# Designing a nanobody against a Triticinae transposon protein

The target is the retrovirus-related Pol polyprotein from transposon TNT 1-94 of Triticinae, possibly a single domain of it.

Target sequence: MALRSKLDDIKKLDSSAITYFNKIKVLADTLTSIGRPLSDEEFASYVIKGLDAEYDNLAEAVHNAKPPLPPHELFSRLLFTEQRIEA

Starting nanobody, numbered sequentially along the chain: QVQLQESGGGLVQAGGSLRLSCAASGSTDSIAYLGWYRQAPGKEREQVAGIFGGGLILYADSVKGRFTISRDNDTVYLQMNSLKPEDTAVYYCAAYTRNPSRGKRLRIYWGQGTQVTVSS

The two are predicted to dock like this:
Amino acid sequence: MALRSKLDDIKKLDSSAITYFNKIKVLADTLTSIGRPLSDEEFASYVIKGLDAEYDNLAEAVHNAKPPLPPHELFSRLLFTEQRIEA
Amino acid sequence: QVQLQESGGGLVQAGGSLRLSCAASGSTDSIAYLGWYRQAPGKEREQVAGIFGGGLILYADSVKGRFTISRDNDTVYLQMNSLKPEDTAVYYCAAYTRNPSRGKRLRIYWGQGTQVTVSS
Repeated sequence: MALRSKLDDIKKLDSSAITYFNKIKVLADTLTSIGRPLSDEEFASYVIKGLDAEYDNLAEAVHNAKPPLPPHELFSRLLFTEQRIEA
Repeated sequence: QVQLQESGGGLVQAGGSLRLSCAASGSTDSIAYLGWYRQAPGKEREQVAGIFGGGLILYADSVKGRFTISRDNDTVYLQMNSLKPEDTAVYYCAAYTRNPSRGKRLRIYWGQGTQVTVSS
């Protein structure tokens, strides 16, 4: 689907965690509105996929989480990880 | 700079309601996210509800349907209904701001915290 293709193309790069998360969440909410919601695992995978190697520890924690991290927890972890990296 | 002033915490019986307020002042035009975190004894601080600058709202799954966040200018409110003992925590207002001189670096501002205690 075109929305999932757009999700695959989103990379954080030099954007803020807030801007990056918001881009993905808007598309995820759009998918929900058309009856095709992402699971928490799928949503987290899109968020992690667009991150560079500085985020590998976060990516590992996300992959190992049981149950999968919900979006609000992932948001908090992404923000705090960005702050540690930018320090 | 952003200053955050919280109010509205207290003691309430299970099933009750409370309304928290957080007034932001200072350089509020730079706020990209304004919302609430909470920390229960022995637990890490967790996101509860927040509003992004563009109006997108994010809720913790544990509070969806019971809590409602709203914003009026530079004041954010958290209406907490159907409170459970598990909601007992110190609730902190948080504002994330852009730092234009540092590119994408965000600054986090925290309120002092307000205690919410839900008795059974």

All structures here, and all verdicts on whether a mutation helps, harms or preserves binding, are computed rather than measured.

## Round 1: K104R

Consider K104R, which is predicted to worsen binding. This CDR3 mutation keeps the positive charge but spreads it over a guanidinium group. Neither design settles into a reliable pose, so contacts cannot explain the result. The starting design remains the reference, the best design so far.

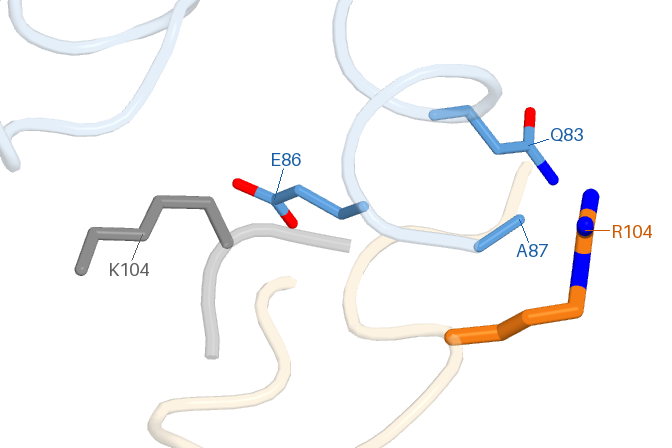
K104R near target Gln83, Glu86 and Ala87, with the old binder laid onto the new pose, the old side chain gray, the new one orange and target residues blue. Here and below, any dashes link polar atoms that lie close in one sampled model; the text follows the consensus of the predictions, so the two can differ.

## Round 2: F52Y

Set against the reference, F52Y underperforms in the prediction. It adds a hydroxyl to an aromatic ring in CDR2. The binder's placement is again uncertain, so we cannot say what that hydroxyl meets. Phe52 stays.

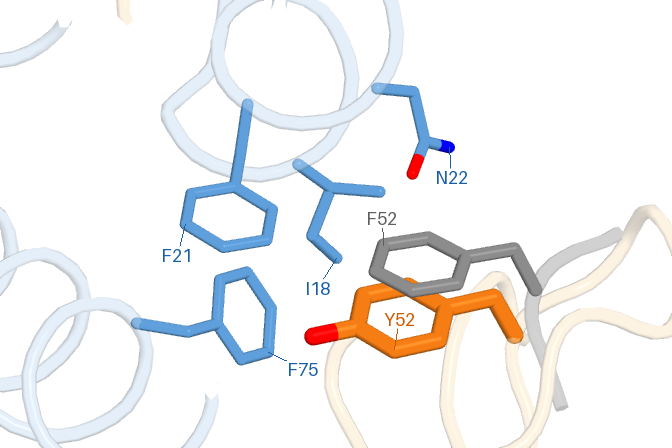
F52Y with target Ile18, Phe21, Asn22 and Phe75.

## Round 3: A32L, I57T, L58I

The variant A32L, I57T, L58I is predicted to be strongly affinity-enhancing, and a credible pose now appears. In CDR1, Leu32 packs against target Ile18, offering more hydrophobic surface than alanine could. In CDR2, Ile58 rests on target Phe75, while the smaller, more polar Thr57 only grazes target Lys25.

Burying nonpolar surface on these helical residues plausibly anchors the binder, but this round cannot divide the credit among the mutations. All three are carried into the new reference.

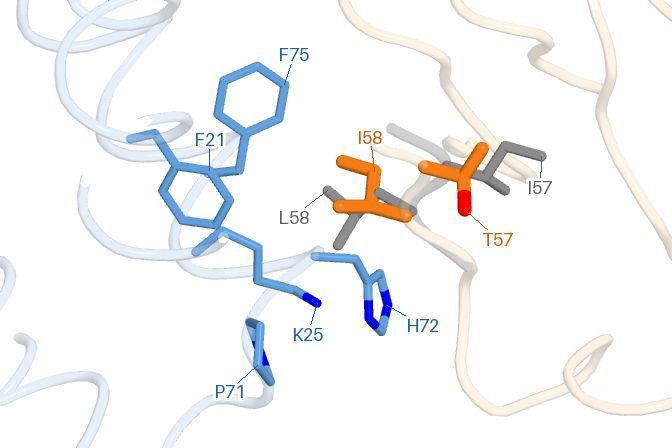
L58I and I57T with target Phe21, Lys25, Pro71, His72 and Phe75.

## Round 4: I58L

Consider the reversion I58L, which is expected to leave binding about the same. Leucine keeps isoleucine's contact with target Phe75 and also reaches Phe21, while binder Leu106 loses a backbone hydrogen bond to target Gln83.

Either isomer seems to suit this aromatic surface, which suggests that the previous gain owes more to A32L, I57T or both. The reference keeps Ile58.

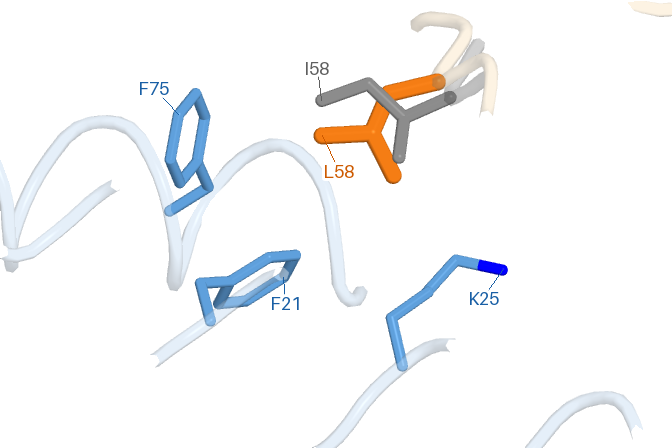
I58L with target Phe21, Lys25 and Phe75.

## Round 5: L106N

Against the reference, L106N falls far behind in predicted binding. In CDR3, Leu106 packs on target Ile18 and hydrogen-bonds through its backbone to target Gln83. With asparagine, the binder has no dependable pose. An amide of similar size is probably a poor substitute for hydrocarbon beside Ile18, and the mutation is dropped.

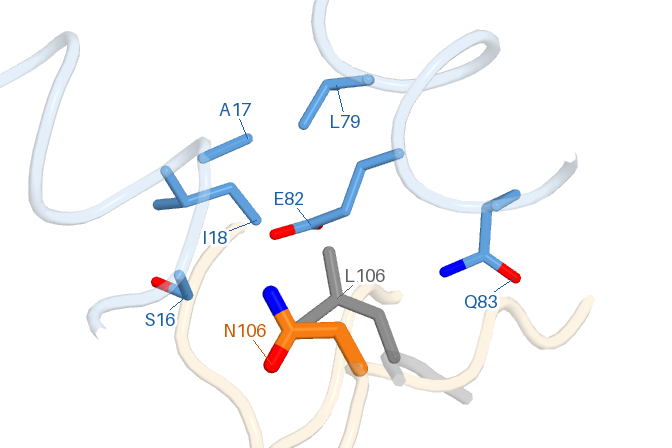
L106N with target Ser16, Ala17, Ile18, Leu79, Glu82 and Gln83.

## Round 6: L106H

Variant L106H is modelled as strongly affinity-lowering. Histidine gives up leucine's contacts with target Ile18 and Gln83. It lies instead against target Ser16 and Glu86, hydrogen-bonding to the latter through both backbone and side chain.

The wider interface shifts too. Binder Tyr37 and Ile58 gain packing, but binder Phe52 leaves target Phe21, binder Gln47 and Lys104 lose hydrogen bonds, and binder Asp61 approaches the like-charged target Asp40. The new polar contacts apparently do not repay these costs, so Leu106 stays.

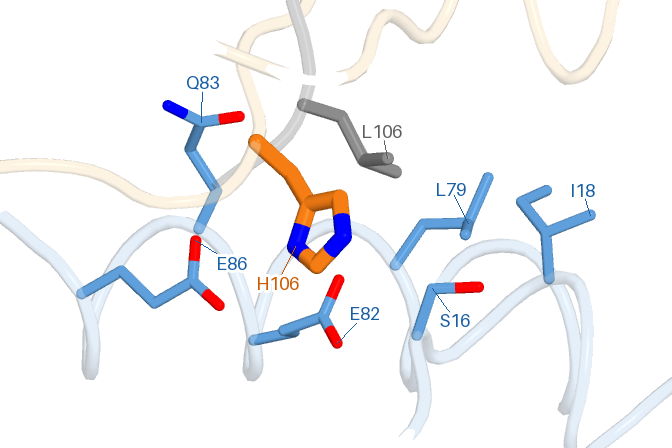
L106H with target Ser16, Ile18, Leu79, Glu82, Gln83 and Glu86.

## Round 7: L106A

Consider L106A, which is predicted to weaken binding. Alanine retains the backbone hydrogen bond to target Gln83 but no longer reaches Ile18. Binder Arg105 gains contacts with target Gln83 and Glu86, while binder Lys104 loses its hydrogen bond to the backbone of target Leu13.

Because the Gln83 bond survives and the design still suffers, leucine's side-chain packing probably matters in its own right. The reference is unchanged.

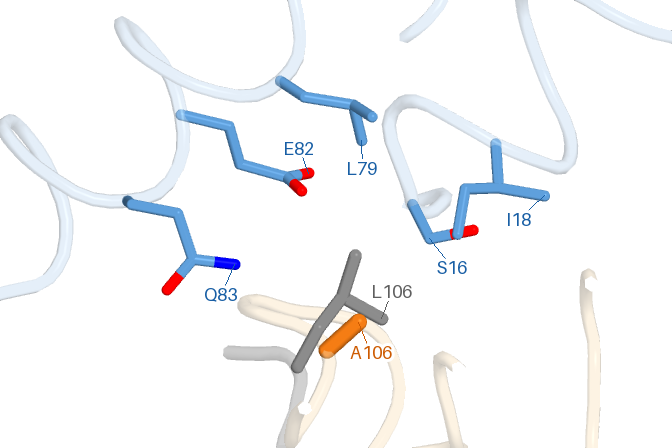
L106A with target Ser16, Ile18, Leu79, Glu82 and Gln83.

## Round 8: Y59F, K104V, L106R

The set Y59F, K104V, L106R underperforms the reference in the model. Phe59 in CDR2 brushes target His72 just as tyrosine does, so the larger changes lie in CDR3. Lys104 lies along the target's Leu13–Ser15 loop and forms a salt bridge with target Glu86, although it sits near the like-charged target Lys12. Val104 makes no lasting contact, and Arg106 merely skims target Gln83, leaving Ile18 behind.

Either CDR3 loss could explain the decline, which new contacts from binder Tyr37 and Ile58 do not offset. None of the three mutations is kept.

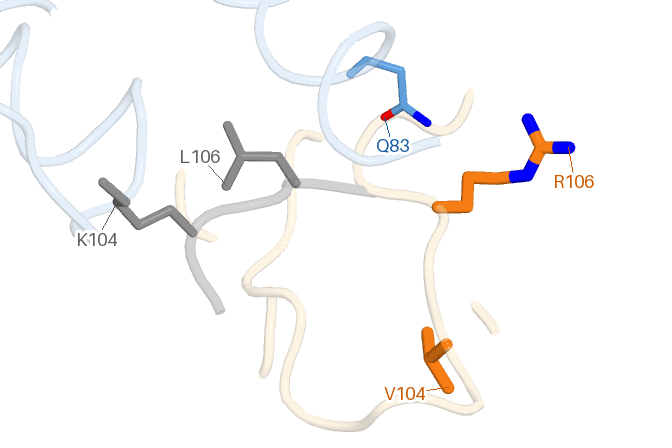
K104V and L106R near target Gln83, with the old binder laid onto the new pose.

## Round 9: Y33I

Variant Y33I is predicted to lower affinity sharply. Tyr33 in CDR1 spans target Ile18 and Phe75, whereas the isoleucine variant cannot be placed with confidence. Hydrophobicity alone seems insufficient here, and the reach and flat face of a ring may be needed to cover both residues. Tyr33 stays.

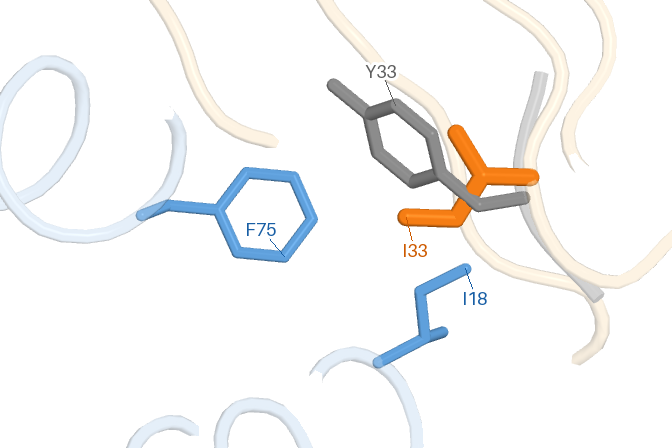
Y33I with target Ile18 and Phe75.

## Round 10: F52L, R105F, I108L

Consider F52L, R105F and I108L, which together are expected to worsen binding. Phe52 contacts target Ile18, Phe21, Asn22 and Phe75, and leucine retains all but Ile18. Binder Tyr33 also loses touch with Ile18.

In CDR3, Phe105 extends arginine's packing on target Glu86 to Glu82 and Ile85, but removes a positive charge from an acidic neighborhood. Position 108 remains marginal. Poorer coverage of Ile18 is a plausible cause, though no mutation is isolated and several framework contacts also change. The set is discarded.

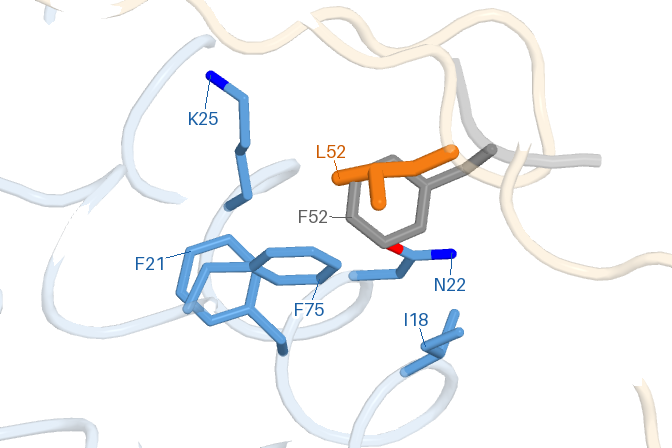
F52L with target Ile18, Phe21, Asn22, Lys25 and Phe75.

## Round 11: Y33R, T57S, K104A

Compared with the reference, Y33R, T57S, K104A does far worse in the prediction, and no reliable pose remains. Arg33 puts a charge where tyrosine covers target Ile18 and Phe75. Ser57 trims a residue that hardly touches the target, and Ala104 removes the partner of target Glu86.

Round 9 makes the loss of Tyr33 a likely contributor, but the effects cannot be separated. The reference stands.

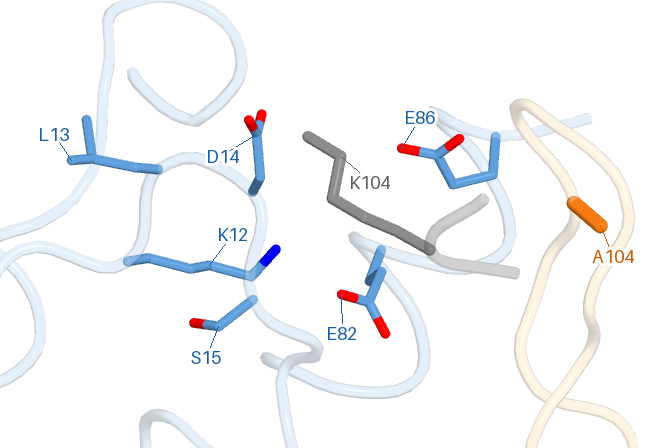
K104A with target Lys12, Leu13, Asp14, Ser15, Glu82 and Glu86, the variant laid onto the earlier design's pose.

## Round 12: G103P

Variant G103P is computed to be affinity-enhancing. Glycine at this CDR3 position makes no persistent target contact, and proline only brushes target Ser16. Hydrogen bonds actually disappear, from binder Gln47, Lys104 and Leu106 to target Ser76, Leu13 and Gln83, respectively.

The contacts therefore do not explain the gain. Proline restricts backbone motion and may hold the loop in a useful shape. G103P joins the reference.

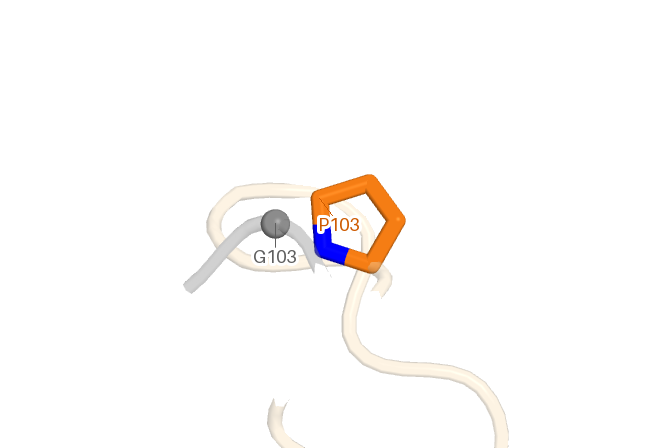
G103P, with no target residue close enough to be drawn.

## Round 13: L106H

Consider L106H on this new background, where it is predicted to worsen binding. Histidine now packs on target Ser16 and Ile18, just as leucine does. Binder Lys104 regains its hydrogen bond to the target Leu13 backbone but comes near the positive target Lys12.

Touching the same residues does not guarantee an equally good fit, and a polar imidazole probably suits Ile18 less well than an aliphatic chain. Leu106 is retained.

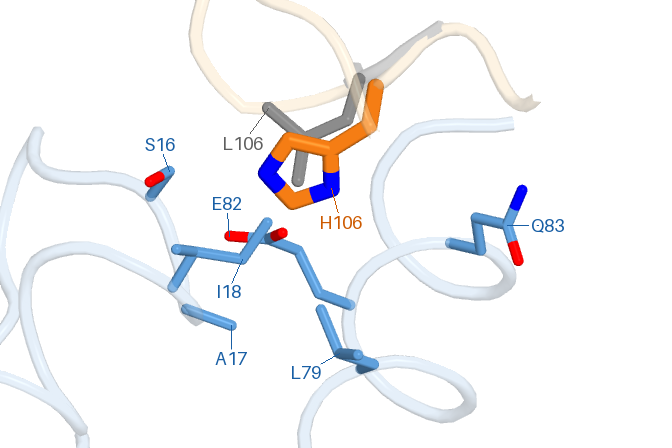
L106H with target Ser16, Ala17, Ile18, Leu79, Glu82 and Gln83.

## Round 14: K104R

Measured against the reference only by prediction, K104R roughly matches it. Arginine reproduces lysine's packing on target Asp14 and Glu86 and its salt bridge with Glu86. Binder Gln47 also recovers its hydrogen bond to target Ser76.

Either long, positive side chain seems to serve in this pose, unlike in the poorly defined complex of round 1. With no clear gain, Lys104 stays.

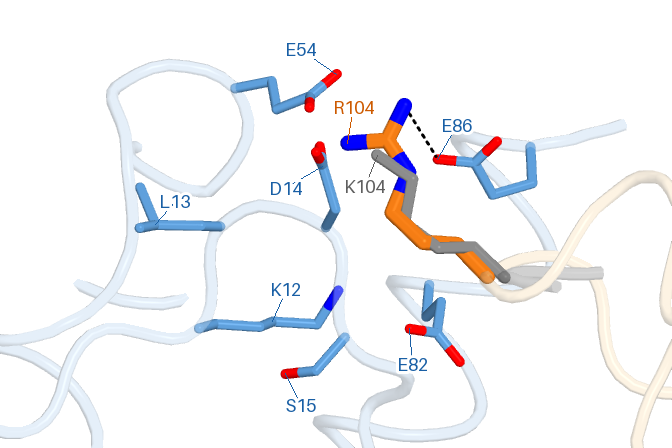
K104R with target Lys12, Leu13, Asp14, Ser15, Glu54, Glu82 and Glu86.

## Round 15: G54N

Variant G54N is predicted to enhance affinity. Gly54 in CDR2 has no stable contact with the target, whereas asparagine hydrogen-bonds to target Asn22. Binder Thr57 also gains a backbone hydrogen bond to target Lys25, while binder Leu56 loses its packing on Asn22.

An amide can both donate and accept hydrogen bonds, making it a natural partner for another amide. Here it likely adds an interaction without sacrificing the central hydrophobic contacts. G54N enters the reference.

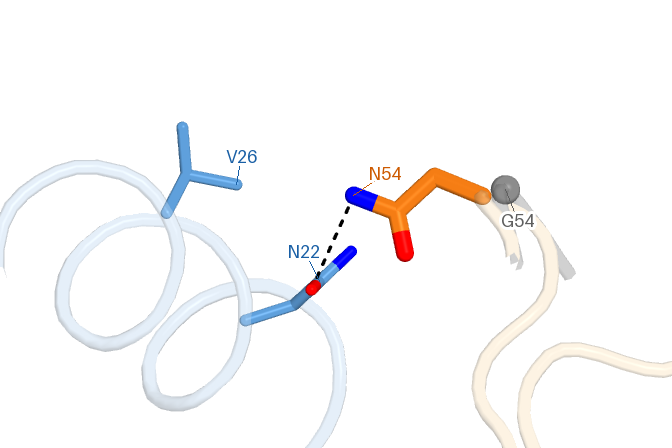
G54N with target Asn22 and Val26.

## Round 16: K104V, L106Y, I108Y

Consider K104V, L106Y and I108Y, which together are expected to worsen binding greatly. Tyr106 keeps leucine's packing partners and adds target Leu79, Glu82 and Gln83. It also hydrogen-bonds to target Ser16, Glu82 and the backbone of Ala17 and Ile18. Tyr108 packs on target Gln83, which isoleucine only grazes.

However, Val104 loses target Asp14 and the Glu86 salt bridge, binder Thr57 loses its bond to target Lys25, and binder Asp61 nears target Asp40. These costs, or strain from the larger rings, may outweigh the added contacts. The set is not adopted.

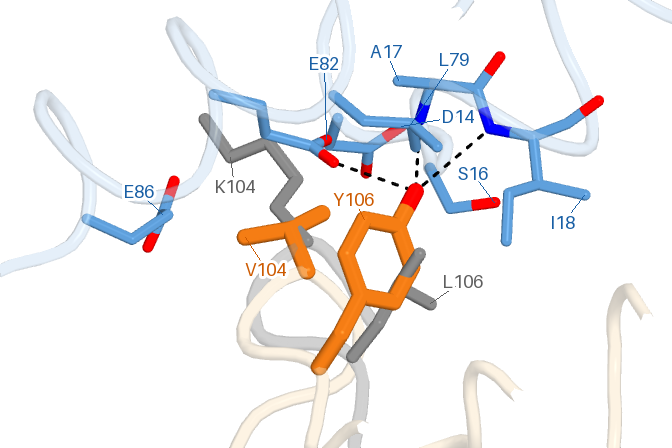
L106Y and K104V with target Asp14, Ser16, Ala17, Ile18, Leu79, Glu82 and Glu86.

## Round 17: K104R

With Asn54 in place, K104R again runs about level with the reference in predicted binding. Packing on target Asp14 and Glu86 and the Glu86 salt bridge all persist. This supports the idea that charge and reach are what the site rewards. Lys104 is kept.

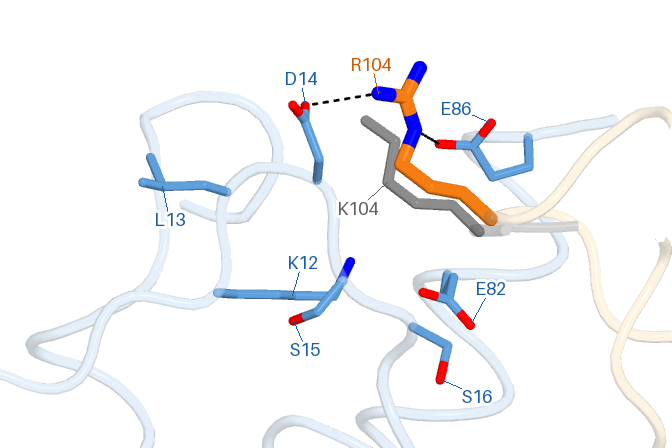
K104R with target Lys12, Leu13, Asp14, Ser15, Ser16, Glu82 and Glu86.

## Round 18: I58T, Y96W, K104Y

The variant I58T, Y96W, K104Y is modelled as strongly affinity-lowering. Ile58 packs on target Lys25 and Phe75, but the smaller, polar threonine keeps only Lys25. Tyr104 still touches target Asp14 but loses Glu86 and the salt bridge. In CDR3, Trp96 extends tyrosine's packing on target Ile18 and Leu79 to Phe80 and Gln83.

Binder Leu106 regains its backbone bond to target Gln83, while binder Thr57 loses its own to target Lys25. The losses at Phe75 and Glu86 are plausible causes, though neither is isolated. The reference holds.

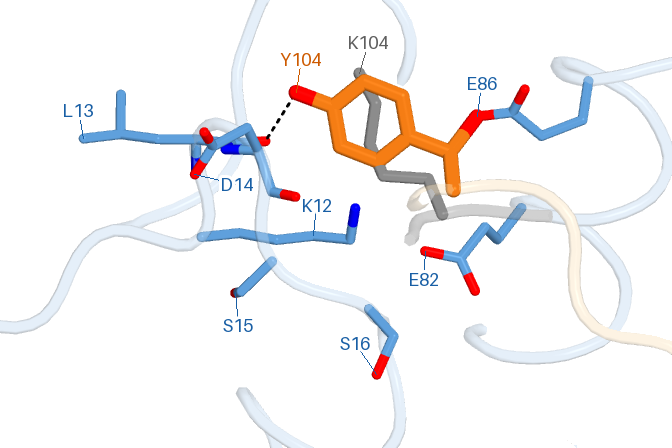
K104Y with target Lys12, Leu13, Asp14, Ser15, Ser16, Glu82 and Glu86.

## What this target wants from a binder

The best design comes from round 15 and carries A32L, G54N, I57T, L58I and G103P. It has a confidently modelled interface and is predicted to bind far better than the start.

Final sequence: QVQLQESGGGLVQAGGSLRLSCAASGSTDSILYLGWYRQAPGKEREQVAGIFGNGLTIYADSVKGRFTISRDNDTVYLQMNSLKPEDTAVYYCAAYTRNPSRPKRLRIYWGQGTQVTVSS

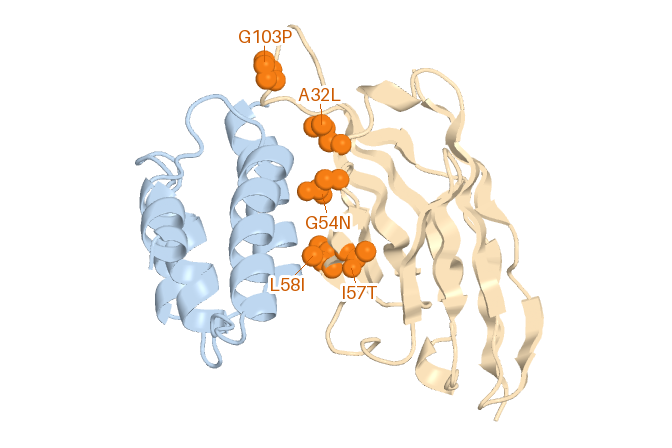
The whole final complex, with the target pale blue, the binder pale orange and the side chains that differ from the start as orange spheres.

The predictions favor hydrophobic coverage of target Ile18, Phe21, Phe75 and Leu79. Binder Leu32, Tyr33, Phe52, Tyr96 and Leu106 converge on Ile18, while Tyr33, Phe52 and Ile58 cover Phe75. The preferred side chains are tyrosine at 33, leucine at 106 and either isoleucine or leucine at 58, with weaker evidence for retaining Phe52.

Around this core, the models favor lysine or arginine at binder position 104 facing target Glu86, asparagine at 54 facing target Asn22, and proline at 103, perhaps for loop shape. Binder Leu56 and Thr57 add contacts around target Lys25, and framework residues Gln47, Ala60 and Asp61 meet target Ser76 and His72.

The predictions argue against replacing the binder's Tyr33 ring and against shrinking Leu106 or making it polar. Every variant lacking a positive charge at 104 also fares worse, although always alongside other mutations. Extra contacts do not reliably improve predicted binding when they come at the expense of the hydrophobic core or the salt bridge.